# A minibinder against a head-tail joining protein, change by change

Here is our target, a head-tail joining protein or one domain of it: MKKAKFFRFTASYVSDGKRVKEDYLVEASCYTEAEANATREMEGREGLAISNIRPVSYHDIAGSDGDIYYEVRADFVTLDERNGAERRAAARVLMLASSVADAVSAHEEYMRGTLSDYELLAVKKTKFIDVFVY

And here is our starting minibinder: MSLSELVIELLIDMEEDLSEESFDKLNDFLFDLVDDFRAQEAPVDKEMTEEEMIALMKEEHRQKFIDILEMERAKKNQ

The binder lays two helices across the target's strand from Glu119 to Lys125 and the helical residues Val100 and Ala101, with target Tyr70 and Arg73 nearby. Every structure and binding outcome here is computed, not measured. We compare each mutant with the incumbent, the best design so far, and carry its changes forward only if it does better.

## N27S

We begin in the binder's second helix, where Asn27 hydrogen-bonds to the target backbone at Val123 and Lys125 and rests against Lys124. Should N27S be made, recognition of the target is predicted to deteriorate. The mutant cannot be placed reliably; serine may be too short to make those bonds.

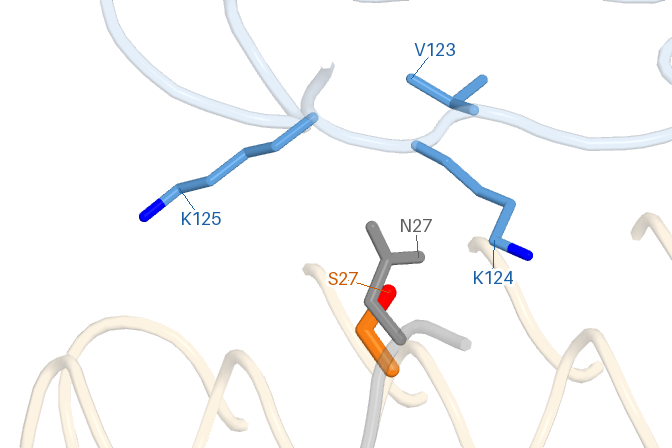
N27S near target Val123, Lys124 and Lys125, with the old side chain gray, the new one orange and target residues blue. Only one of the repeated predictions is pictured each time, with dashes for its possible hydrogen bonds; the text counts only contacts that most of the models share.

## E15R

In the binder's first helix, Glu15 hydrogen-bonds to target Tyr70 and the Val100 backbone, and touches Ser99. The E15R mutant, set against the incumbent, is a weaker predicted binder. Its position is uncertain, but arginine, a hydrogen-bond donor, probably cannot replace an acceptor here.

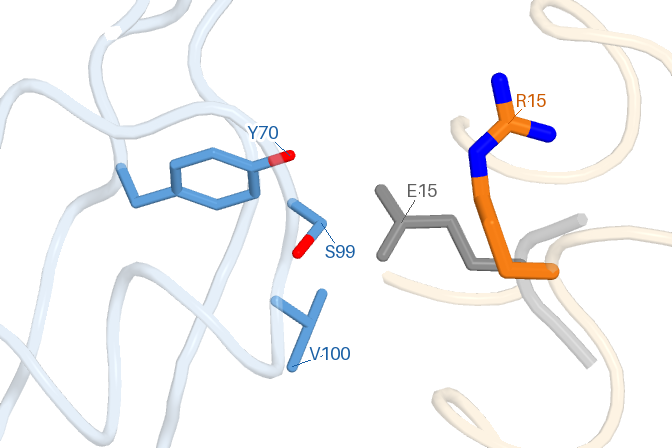
E15R beside target Tyr70, Ser99 and Val100.

## F31P

Phe31, in the binder's second helix, lies against target Ala122, Val123 and Lys124. The F31P mutant is modelled as a far worse binder than the incumbent. No dependable complex emerges. Proline removes the ring and probably distorts the helix too.

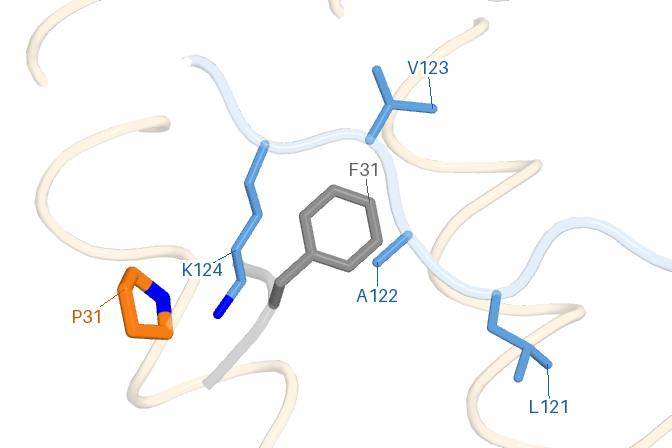
F31P overlaid on the earlier design's pose, with target Leu121 through Lys124.

## F31Q

Now glutamine replaces the same ring over the target strand. The predicted effect of F31Q on binding is detrimental. We have no trustworthy new contacts, but glutamine may give up the ring's packing without supplying a well-placed substitute.

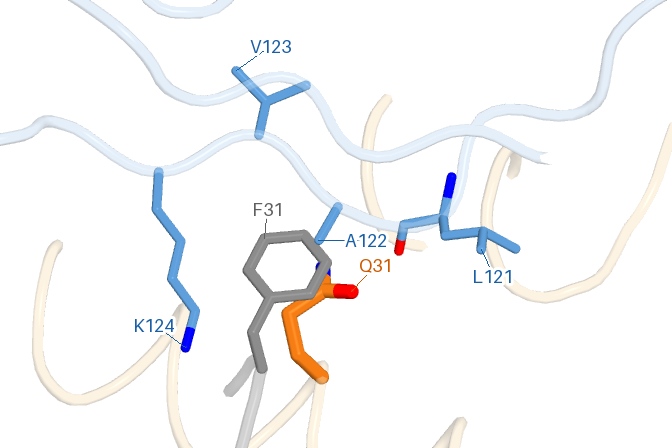
F31Q beside target Leu121 through Lys124.

## S19P and D35E

Binder Ser19 sits in a loop without lasting target contact, while Asp35, in the second helix, forms a salt bridge with target Arg73. Introduced together, S19P and D35E give an improved predicted affinity, and this mutant becomes the incumbent.

Pro19 also stays off the target, and Glu35 keeps the bridge. Proline may stiffen the loop, or glutamate's extra reach may suit the bridge; we cannot separate the two.

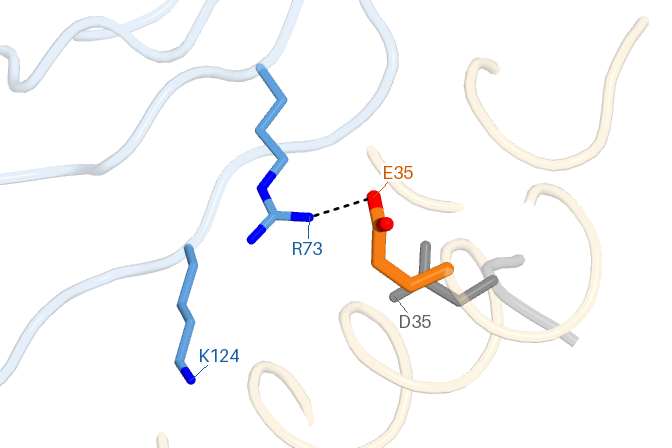
D35E with target Arg73 and Lys124.

## I12K

Ile12, in the binder's first helix, rests on target Val100 and Ala101. Should I12K be made, recognition is expected to continue about unaltered, so we keep isoleucine. Lys12 touches the same residues plus target Val104, and binder Asn27 gains contact with target Lys124. Lysine's hydrocarbon stem plausibly stands in for isoleucine.

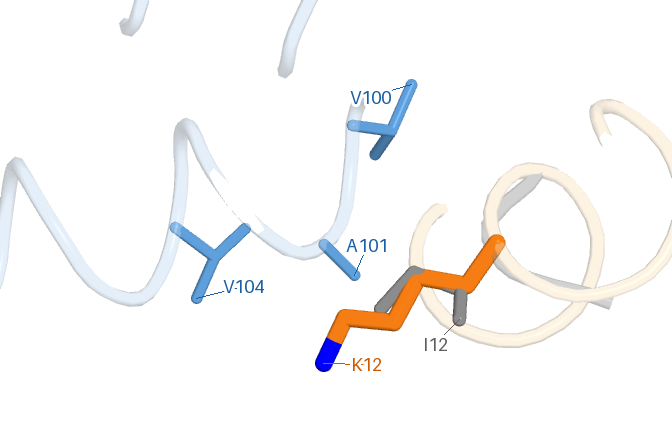
I12K against target Val100, Ala101 and Val104.

## L11W

Next door, binder Leu11 also leans on target Val100. The L11W mutant, set against the incumbent, is a far weaker predicted binder. It has no reliable placement, and we can only suspect that tryptophan is too bulky for this space.

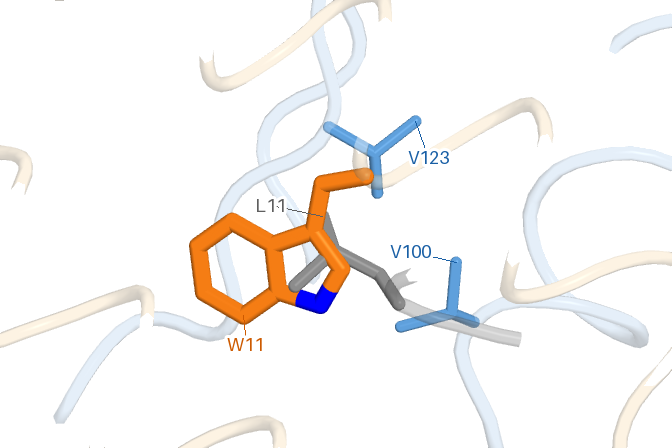
L11W overlaid on the earlier design's pose, with target Val100 and Val123.

## I12L and F31W

Here both helices change. Binder Ile12 contacts target Val100 and Ala101, while binder Phe31 covers target Arg73 and Ala122 through Lys124. With I12L and F31W, the mutant is modelled as a far worse binder than the incumbent. Its contacts are uncertain. The larger ring, leucine's different branching, or both could spoil the fit.

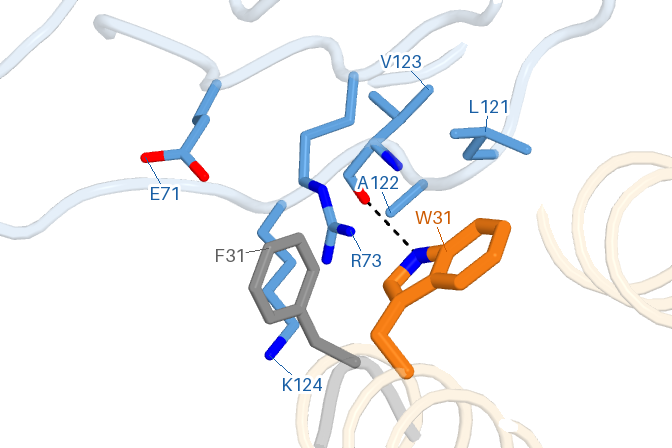
F31W among target Glu71, Arg73 and Leu121 through Lys124.

## E15N and E20Y

Binder Glu15 bonds to target Tyr70 and the Val100 backbone; binder Glu20, in the second helix, pairs with target Lys125. The predicted effect of E15N with E20Y is severely detrimental. No convincing arrangement appears. Losing either carboxylate could be responsible, since asparagine has less reach and tyrosine lacks the charge.

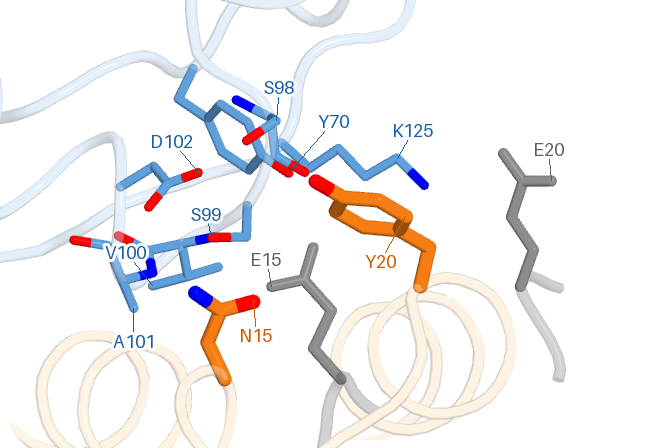
E15N and E20Y overlaid on the earlier design's pose, near target Tyr70, Ser99, Val100 and Lys125.

## F31N

We return to binder Phe31, lying across target Arg73 and Ala122 through Lys124. Introduced into the binder, F31N gives an improved predicted affinity, and we carry it forward.

Asn31 hydrogen-bonds to the backbone of target Val123 and still touches Lys124. Binder Asn27 loses its own bond to that valine and settles against target Lys125, while binder Glu15 and Phe23 stop packing against target Val100. Recall that glutamine did worse here, in an earlier design. The same amide on a shorter stem may simply meet the backbone at a better distance.

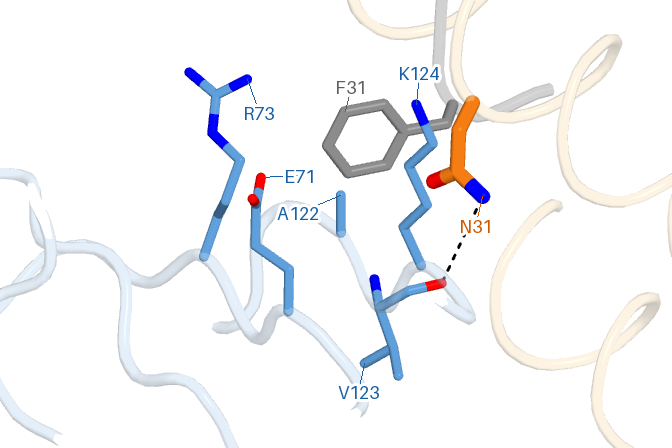
F31N among target Glu71, Arg73 and Ala122 through Lys124.

## E15Y and R38I

Binder Glu15 still bonds to target Tyr70 and Val100. Arg38, in the binder's second helix, touches target Leu121 and sits near the similarly charged Arg73. Should E15Y and R38I be made, recognition is predicted to deteriorate sharply. The complex is too uncertain to read, but any relief from repulsion seems outweighed by losses at one or both positions.

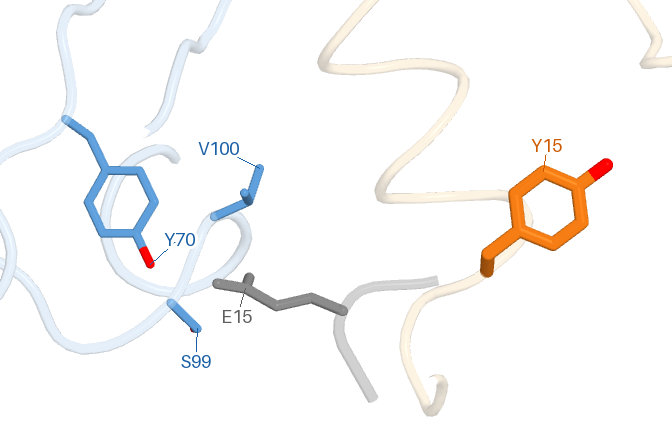
E15Y overlaid on the earlier design's pose, with target Tyr70, Ser99 and Val100.

## E15T and E35Q

These changes replace the same hydrogen-bonding Glu15 along with binder Glu35, the partner of target Arg73. The E15T and E35Q mutant, set against the incumbent, is a far weaker predicted binder. We cannot place it with confidence. Threonine may fall short of glutamate's partners and glutamine cannot form a salt bridge, but neither change is tested alone.

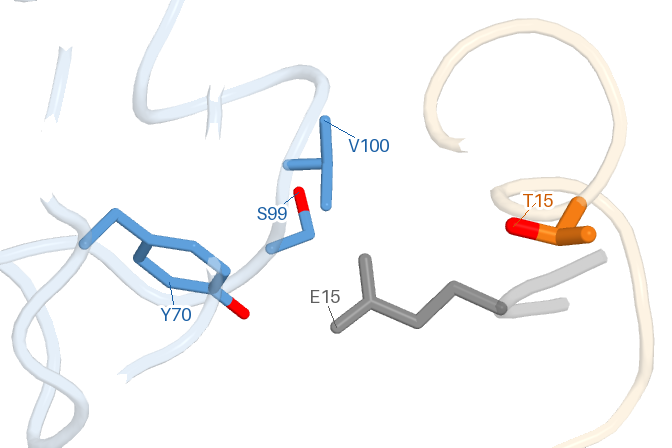
E15T overlaid on the earlier design's pose, beside target Tyr70, Ser99 and Val100.

## D28A

Asp28, in the binder's second helix, only grazes target Lys124 and Lys127. The D28A mutant is modelled as a far worse binder than the incumbent, with no dependable placement. Such slight contacts do not explain the loss, though longer-range attraction to the lysines might.

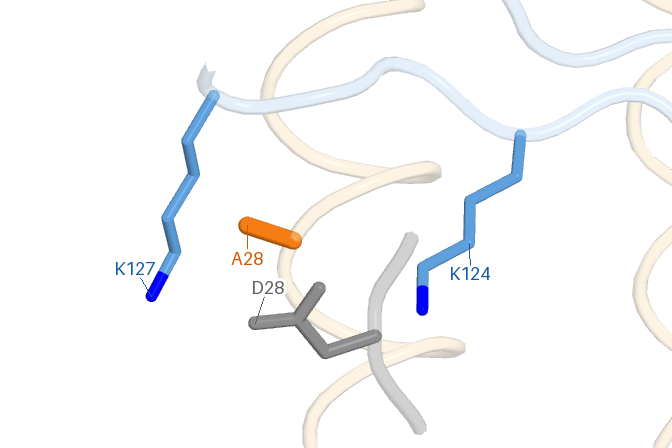
D28A overlaid on the earlier design's pose, with target Lys124 and Lys127.

## E15R and D24F

Binder Glu15, bonded to target Tyr70 and Val100, now changes alongside Asp24, which reaches from the binder's second helix to target Lys125. The predicted effect of E15R with D24F is strongly detrimental. No reliable contacts emerge. E15R was unfavorable alone, and losing the Asp24 salt bridge may add to the cost.

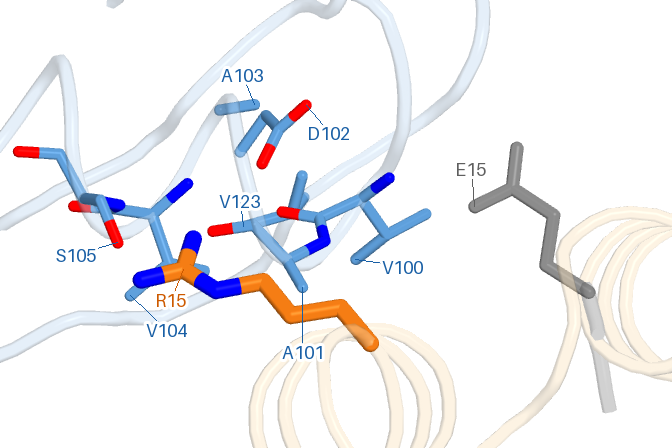
E15R overlaid on the earlier design's pose, with target Val100 through Ser105 and Val123.

## N31Y

Binder Asn31 bonds to the target's Val123 backbone and touches Lys124. Introduced into the binder, N31Y gives a predicted affinity that is roughly conserved, so asparagine stays.

Tyr31 hydrogen-bonds to target Glu71 and covers Arg73 and Ala122 through Lys124. Binder Glu15 and Phe23 regain their packing against target Val100, and binder Asn27 recovers its bond to target Val123 but stops leaning on Lys125. Binder Ile8 loses target Ala122. These look like alternative arrangements of similar worth.

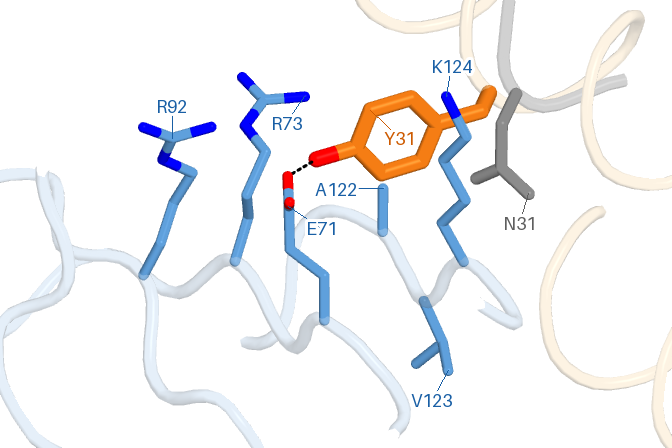
N31Y among target Glu71, Arg73, Arg92 and Ala122 through Lys124.

## I12E

Back in the first helix, binder Ile12 sits against target Val100 and Ala101. Should I12E be made, recognition is predicted to improve, making this mutant the incumbent.

Glu12 keeps those contacts. Elsewhere, Asp45 in a binder loop gains a salt bridge with target Arg88 while approaching the target's acidic Asp75 and Glu119, and binder Arg38 leaves target Leu121. The local contacts do not explain the gain; altered charge or a small shift of the binder may contribute.

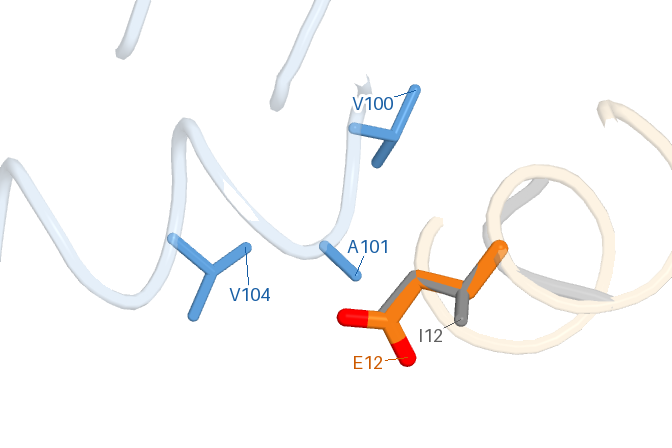
I12E against target Val100, Ala101 and Val104.

## E12R

Now the charge is reversed at binder Glu12, over target Val100 and Ala101. The E12R mutant, set against the incumbent, is a far weaker predicted binder, so glutamate stays.

Arg12 retains the local packing, but binder Asn31 loses its bond to target Val123, and binder Asp45 leaves target Arg88 and Asp75. Lysine was tolerated here earlier, so positive charge alone is an incomplete explanation. Arginine's bulkier tip may shift how the binder sits.

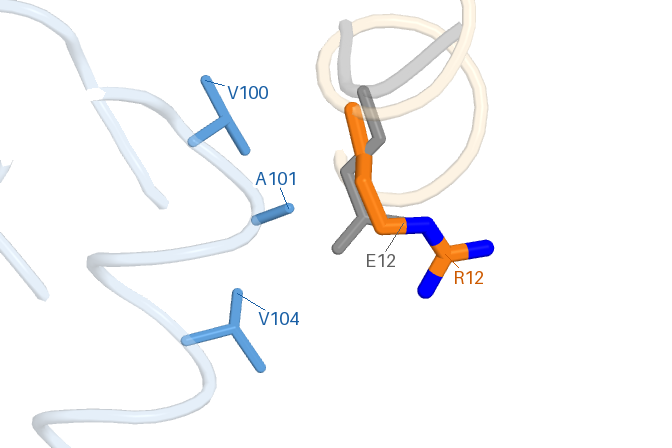
E12R against target Val100, Ala101 and Val104.

## I12E, S19P, F31N and D35E together

Our best design carries these four changes: MSLSELVIELLEDMEEDLPEESFDKLNDFLNDLVEDFRAQEAPVDKEMTEEEMIALMKEEHRQKFIDILEMERAKKNQ

It is predicted to bind far better than the starting design, and its interface is modelled with confidence.

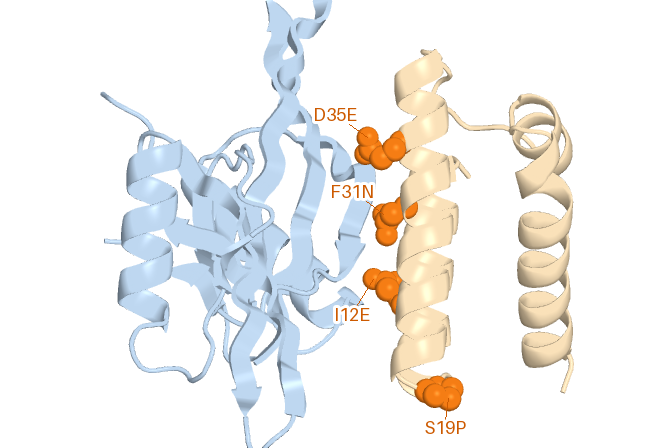
The final complex, with the target pale blue, the binder pale orange and side chains that differ from the start as orange spheres.

So what does this target want? The predictions favor small polar side chains that hydrogen-bond to its strand backbone: binder Ser4, Asn27 and Asn31 meet target Leu121, Lys125 and Val123, respectively. Geometry seems to matter at position 31, where tyrosine does about as well as asparagine, but glutamine and proline fare poorly.

They favor aliphatic packing from binder Ile8 on that strand and Leu11 on target Val100, with glutamate the best residue tried at binder position 12. Binder Glu15 appears important for bonding to target Tyr70 and the Val100 backbone. Every mutant replacing it does worse, though only arginine is tested alone.

Finally, they favor acids facing the target's basic residues: binder Glu20 and Asp24 at target Lys125, binder Glu35 at target Arg73, and binder Asp28 near target Lys124 and Lys127. Of these, only Asp28 is removed on its own. The predictions argue against stripping those charges, shortening Asn27 to serine, or placing tryptophan at binder position 11 or arginine at 12.